Researcher: A phenylalanine sits on a loop in the binding site of our target, the TfoX N-terminal domain-containing protein from a Rhodospirillales bacterium. We begin with that protein and a 64-residue minibinder.

Target: MAGTHVADLQSLISRMAPKMGDGVRLECKRFFSGAAAYADGRIFMTLTPAGLALKLPEHGRATLMAAGGRPLRYFPNAPVKKEYVLCPSELGDEALAHWIALSVTFVQRKP

Starting binder: QNKGGLIIIVYEEEYEPDEIKDPDEVREVLSDLVYSLNPNLELVDVFSIKVKKRIIYFIIARRK

Modelled complex:
Amino acid sequence: MAGTHVADLQSLISRMAPKMGDGVRLECKRFFSGAAAYADGRIFMTLTPAGLALKLPEHGRATLMAAGGRPLRYFPNAPVKKEYVLCPSELGDEALAHWIALSVTFVQRKP
Amino acid sequence: QNKGGLIIIVYEEEYEPDEIKDPDEVREVLSDLVYSLNPNLELVDVFSIKVKKRIIYFIIARRK
Repeated sequence: MAGTHVADLQSLISRMAPKMGDGVRLECKRFFSGAAAYADGRIFMTLTPAGLALKLPEHGRATLMAAGGRPLRYFPNAPVKKEYVLCPSELGDEALAHWIALSVTFVQRKP
Repeated sequence: QNKGGLIIIVYEEEYEPDEIKDPDEVREVLSDLVYSLNPNLELVDVFSIKVKKRIIYFIIARRK
């Protein structure tokens, strides 16, 4: 059921938006079995039963993996989504805001 | 190699009547769905229609 994920992700976005400045329109909506957040129409974050995942540049992915992040798969036995990392559950709000800002910047620079 | 030809998978999702956001990511999910159903299948194409508050994907796949 995606409704709880949408509410939870929207709440997270609302809490994080003041830390990110005014230049970006963030939006949250249903995404298959979970929820996704979009920066100017580009997906950057998903919340599903698998956890909270962020699209990140390669160096960010390596750093977050070393800090306890995990690979994301959309389905069992599906390929690892190379641009995503599942966040560790112990991230504090300031660390999470940092990772979200990096993620938003990453997807906005893509062609 | 199209042994066995093409198959069509119909996948229906509850959706608000607004536009699909980030269609490339939607395609990524559907490609992974095809793979998860049978790793010998690959996504060839996707078409969609909106009916009321639902979206119906017609997923065309072939055997690798």

Modeller: That residue is target F32. All structures and outcomes here come from computation, with no experimental measurement. Each mutant is built on, and compared with, the incumbent, the best design so far.

Researcher: What does E13D+E14N do in the binder's first strand?

Modeller: It scores below the incumbent. Binder E13 lies against target F32, and E14 forms a salt bridge with target R30. The shorter D13 only grazes F32, and neutral N14 gives up the bridge. Binder D22 also loses its hydrogen bond to the backbone of target I43.

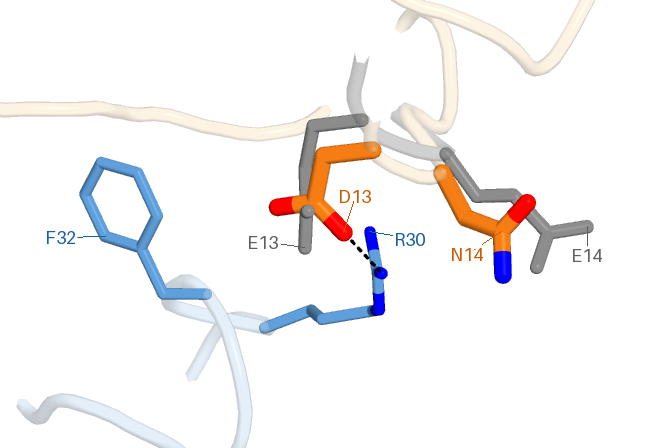
E13D+E14N beside target R30 and F32, with old side chains gray, new ones orange and target residues blue. Throughout, dashed lines are the polar contacts of just the one model drawn; a bond that most other predictions lack is treated as absent in the text.

Researcher: And E25Y+E28Y, in the binder's helix?

Modeller: That is expected to hurt badly, and no reliable complex emerges. Binder E25 pairs with target K55 and hydrogen-bonds to Y74 and Y84, while binder E28 pairs with target K81. Tyrosines remove both charges and add bulk, either of which might be responsible.

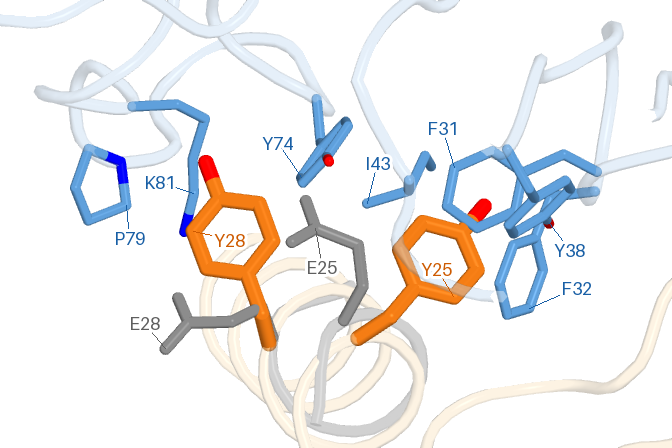
E25Y+E28Y laid onto the earlier pose, near target F31, Y74 and K81.

Researcher: How about E13D+E14N+K21I, which includes the loop before the helix?

Modeller: This mutant scores below the incumbent. D13 now pairs with target R30, but I21 drops the lysine's salt bridge to target E27 and its packing against K29 and Y38. The strand pair already falls short without K21I, so the isoleucine cannot take all the blame.

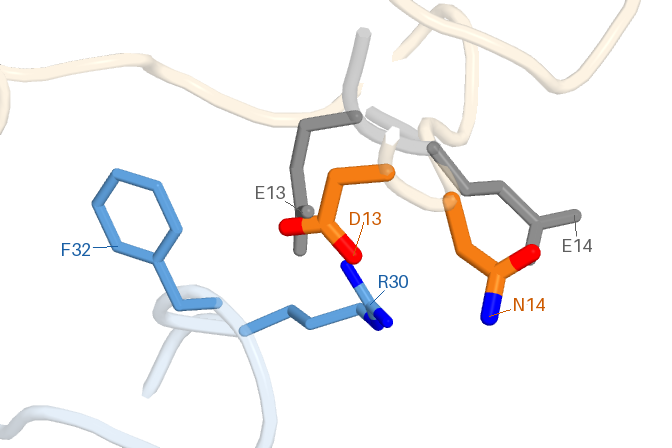
E13D and E14N with target R30 and F32.

Researcher: What about E14N+I20P+K21I?

Modeller: The combination is expected to hurt. P20 reaches target K29, where isoleucine has no stable contact. However, the salt bridges from binder positions 14 and 21 disappear, and binder D22 leaves target Y38 and I43, which may outweigh that gain.

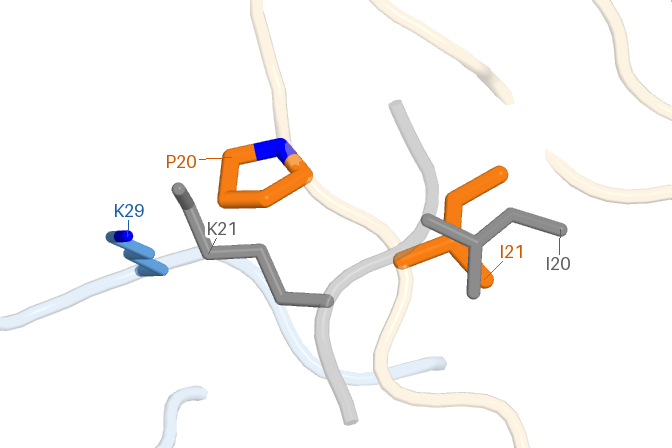
K21I and I20P near target K29, with the old binder laid onto the new pose.

Researcher: And E13D+I20P?

Modeller: It lands below the incumbent. D13 bridges to target R30 and stays against F32, but P20 only brushes target K29. Binder D22 again leaves target Y38 and I43, so a local gain seems to cost contacts elsewhere.

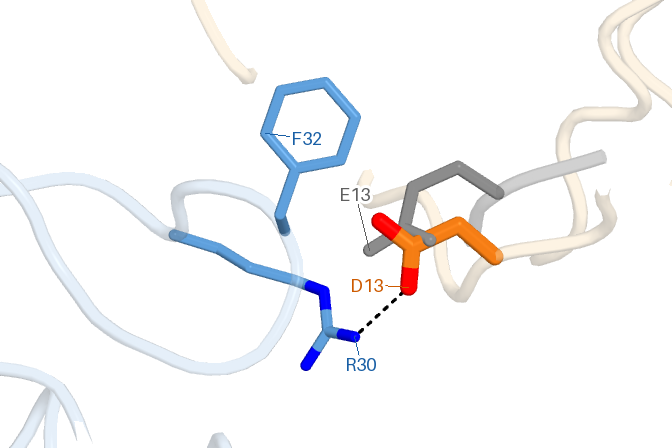
E13D beside target R30 and F32.

Researcher: What happens with E14F+D22A+E28Y?

Modeller: It scores far below, with no dependable binding pose. Three acidic binder residues go at once: the partners of target R30 and K81, and D22, which rests on target Y38 and I43. Losing polar anchors across the site is a plausible cause.

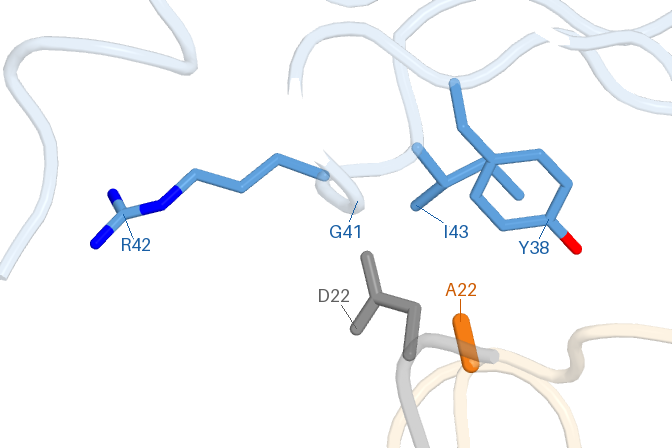
D22A near target Y38, G41, R42 and I43.

Researcher: How does E13R+Y57M fare, in the binder's first and third strands?

Modeller: We expect it to hurt. R13 gives up the glutamate's packing on target F32 and brings a positive charge toward target R30. M57 loses the tyrosine's faint contact with F32. That ring is left less covered, which may contribute.

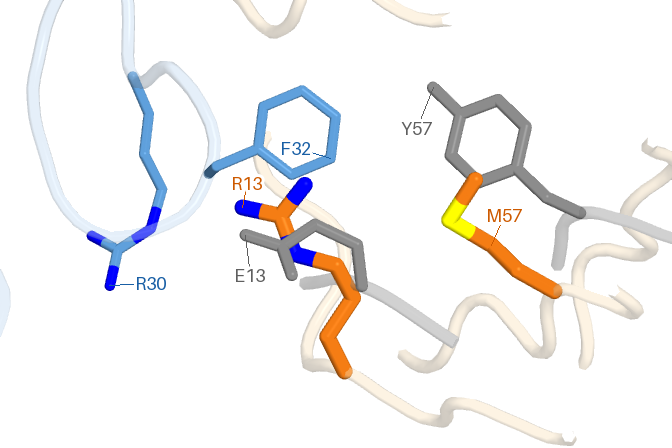
E13R+Y57M with target R30 and F32.

Researcher: And D18E+Y35A, in the binder's loop and late in its helix?

Modeller: The score falls far below the incumbent's. Binder position 18 skims target K29 with either acid. Y35, though, spreads its ring over target N77, A78 and P79, while alanine scarcely reaches P79. That lost surface is the likelier cause, although binder D22 loses contacts too.

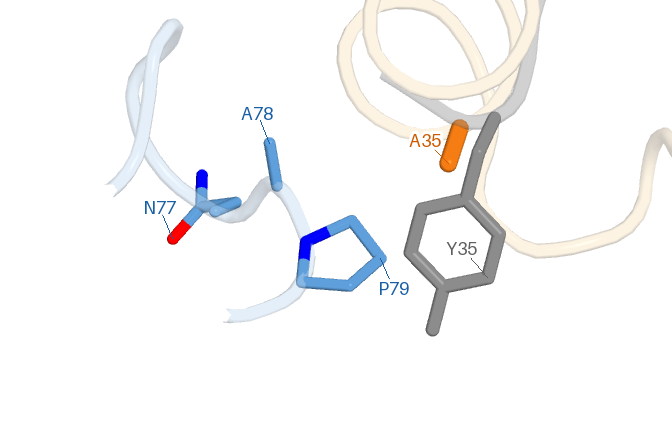
Y35A beside target N77, A78 and P79.

Researcher: What about E13D+E25L+V26T?

Modeller: This scores above the incumbent and replaces it, so all three replacements carry forward. L25 sheds the glutamate's polar contacts but keeps packing on target F31 and I43, a hydrophobic patch that plausibly suits leucine. T26 stays against target F32. D13 and binder E19 both form salt bridges with target R30. The credit cannot be divided among the three.

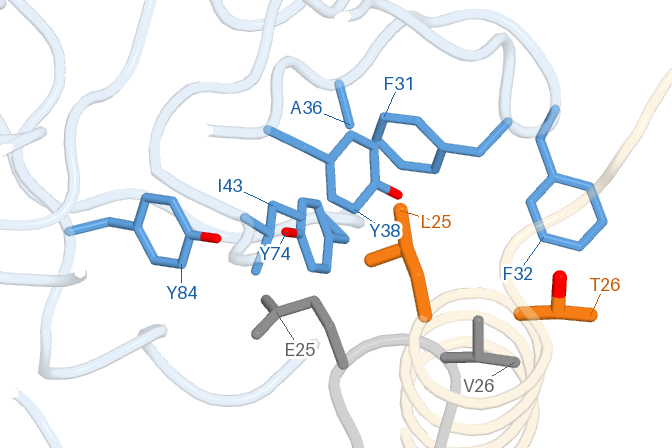
E25L+V26T with target F31, F32, I43 and Y74.

Researcher: What does L25R+L30F+S36W do along the helix?

Modeller: It is expected to hurt severely, and the pose becomes uncertain. Binder L25 meets target F31 and I43, binder L30 meets target F32, and binder S36 meets target F75 and A78. A charge on a hydrophobic patch and two larger rings could all disrupt that fit.

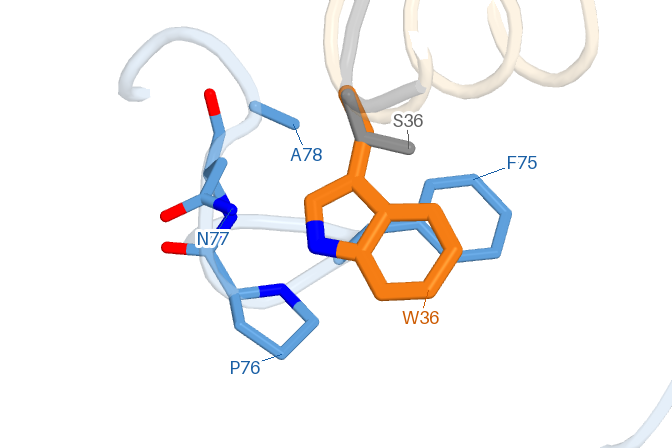
S36W laid onto the earlier pose, near target F75, P76, N77 and A78.

Researcher: And D13A+E14K+E28V?

Modeller: That one scores below the incumbent. A13 loses the bridge to target R30 and the packing on F32, while V28 cannot pair with target K81. K14 keeps a backbone hydrogen bond to R30, which needs no particular side chain. Poorer charge matching is a reasonable explanation.

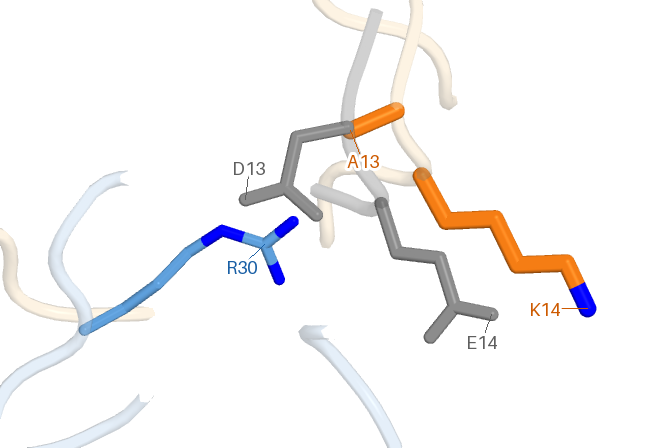
D13A and E14K near target R30, with the old binder laid onto the new pose.

Researcher: How about Y11R+I20P, in the binder's first strand and loop?

Modeller: The pair is expected to help and becomes the incumbent. Where I20 only grazes target K29, P20 packs against it and makes a backbone hydrogen bond with the backbone of target R30. R11 leaves target F32, but binder V10 and E12 move onto it, and E12 takes over D13's bridge to R30. Proline may stiffen the loop usefully, though it appears in earlier losing mutants, so context seems to matter.

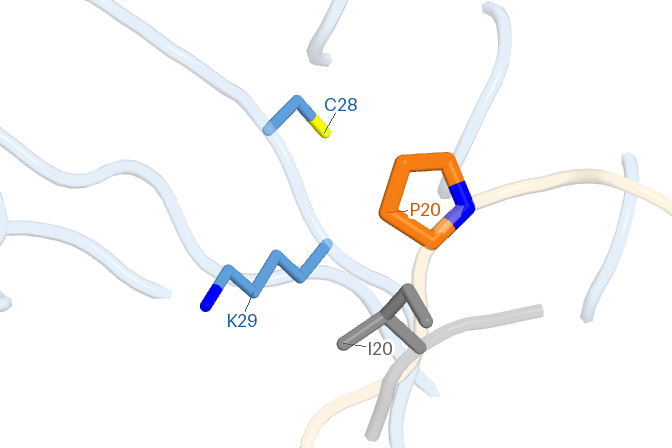
I20P beside target C28 and K29.

Researcher: What follows from P20E+L33F?

Modeller: A score below the incumbent's. E20 keeps the proline's contacts but sets a negative charge near target E27 and loosens the loop, either of which could cost something. Binder F33 packs on target F75 just as the leucine does.

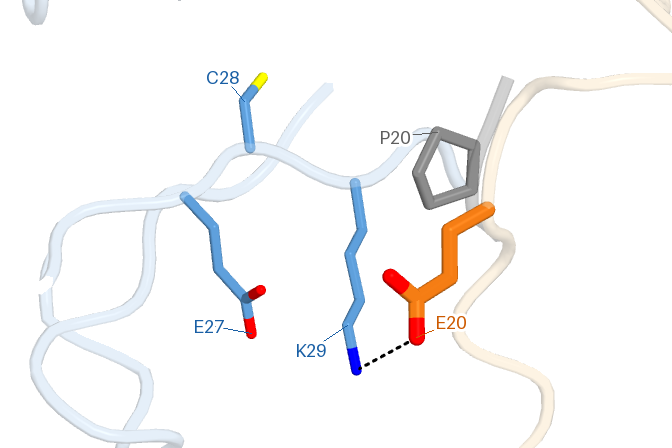
P20E near target E27, C28 and K29.

Researcher: And E14M+D32L+S36A?

Modeller: This is expected to hurt greatly, leaving no trustworthy pose. Binder E14 hardly reaches target R30 by now, and binder S36 rests on target A78. Binder D32 packs on target F75 and P79 and pairs with K81. Leucine cannot make that bridge, so it is a suspect, though unproven.

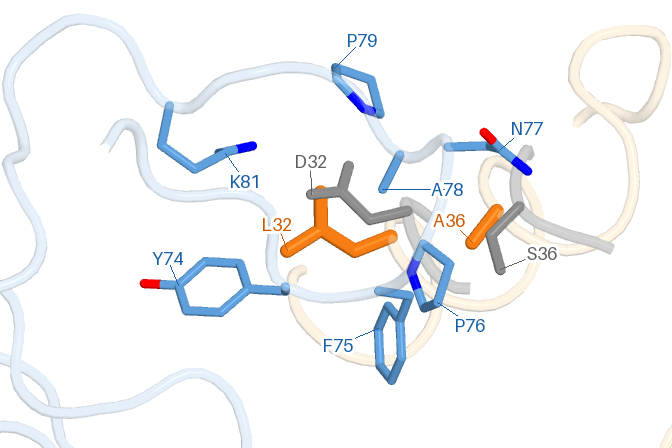
D32L and S36A laid onto the earlier pose, near target F75, A78, P79 and K81.

Researcher: What about P20D+D22Y, both in the binder's loop?

Modeller: It scores far below. In the incumbent, binder P20 and D22 both pack on target K29 and bond to the backbone of R30, and D22 also hydrogen-bonds to target Y38. D20 makes no lasting contact. Y22 touches target Y38 and bonds to E27, but both backbone links vanish, suggesting that the loop no longer fits the target strand.

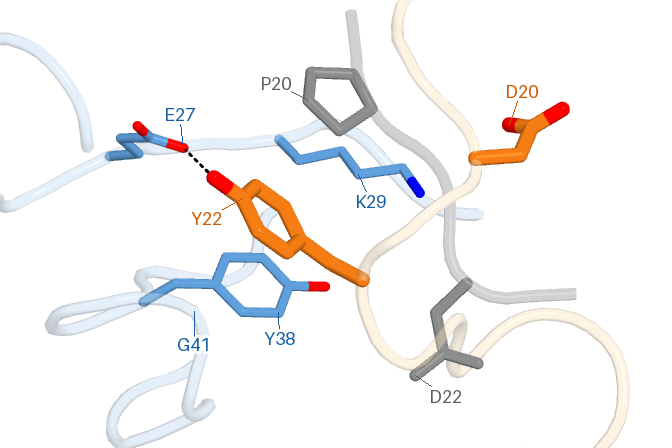
D22Y and P20D near target E27, K29 and Y38, with the old binder laid onto the new pose.

Researcher: And K3P+E14N, near the binder's N-terminus and in its first strand?

Modeller: This mutant scores above the incumbent, and both replacements are kept. N14 trades a marginal contact with target R30 for packing on A2. Binder R11 and D13 replace V10 and E12 on target F32, and D13 bonds to the backbone of target S33. E14N may be affordable now because E14 has no salt bridge left to lose. Position 3 makes no stable contact either way, so contacts cannot explain any role it has.

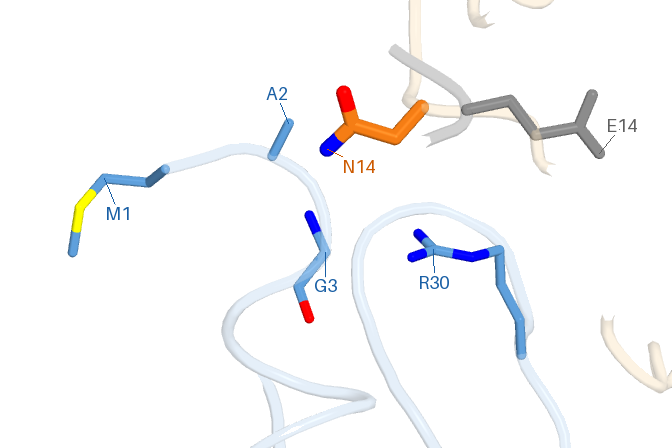
E14N with target M1, A2, G3 and R30.

Researcher: How does D13K+D22A fare?

Modeller: It is expected to hurt heavily, with no convincing pose. Lysine replaces the aspartate contacting target F32 and S33, bringing positive charge near R30. Alanine cannot make D22's side-chain hydrogen bond to target Y38. Either loss could matter.

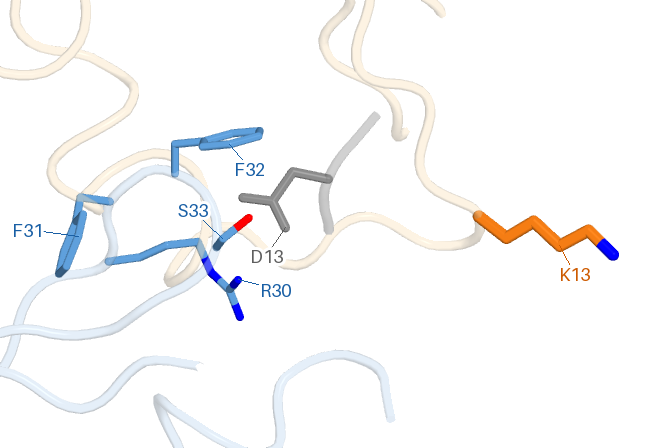
D13K laid onto the earlier pose, near target R30, F31, F32 and S33.

Researcher: Which design is best overall?

Modeller: The one carrying K3P+Y11R+E13D+E14N+I20P+E25L+V26T. It scores far above the start, and its interface is predicted with confidence.

Final binder: QNPGGLIIIVREDNYEPDEPKDPDLTREVLSDLVYSLNPNLELVDVFSIKVKKRIIYFIIARRK

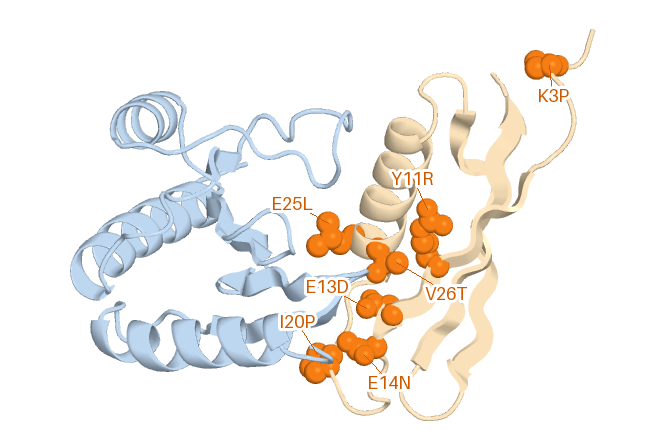
The final complex, with the target pale blue, the binder pale orange and side chains that differ from the start as orange spheres.

Researcher: What does this target want from a binder?

Modeller: The predictions favor covering its exposed rings. Binder R11, D13, T26, L30 and Y57 surround target F32. Medium-sized hydrophobic side chains at binder positions 25, 29 and 33 cover target F31, Y74 and F75, and an aromatic at 35 lies over target A78 and P79.

They also favor acids facing the target's positive charges: binder E19 at target R30, and binder E28 and D32 at target K81. In the binder's loop, proline at 20 and aspartate at 22 fit along the target's strand.

The changes to avoid are removing those anchors, shrinking binder Y35, putting positive charge at binder position 13, and crowding binder positions 25 and 36. Every mutant that replaces D22 scores far lower. Since replacements always come in groups, these preferences remain inferences.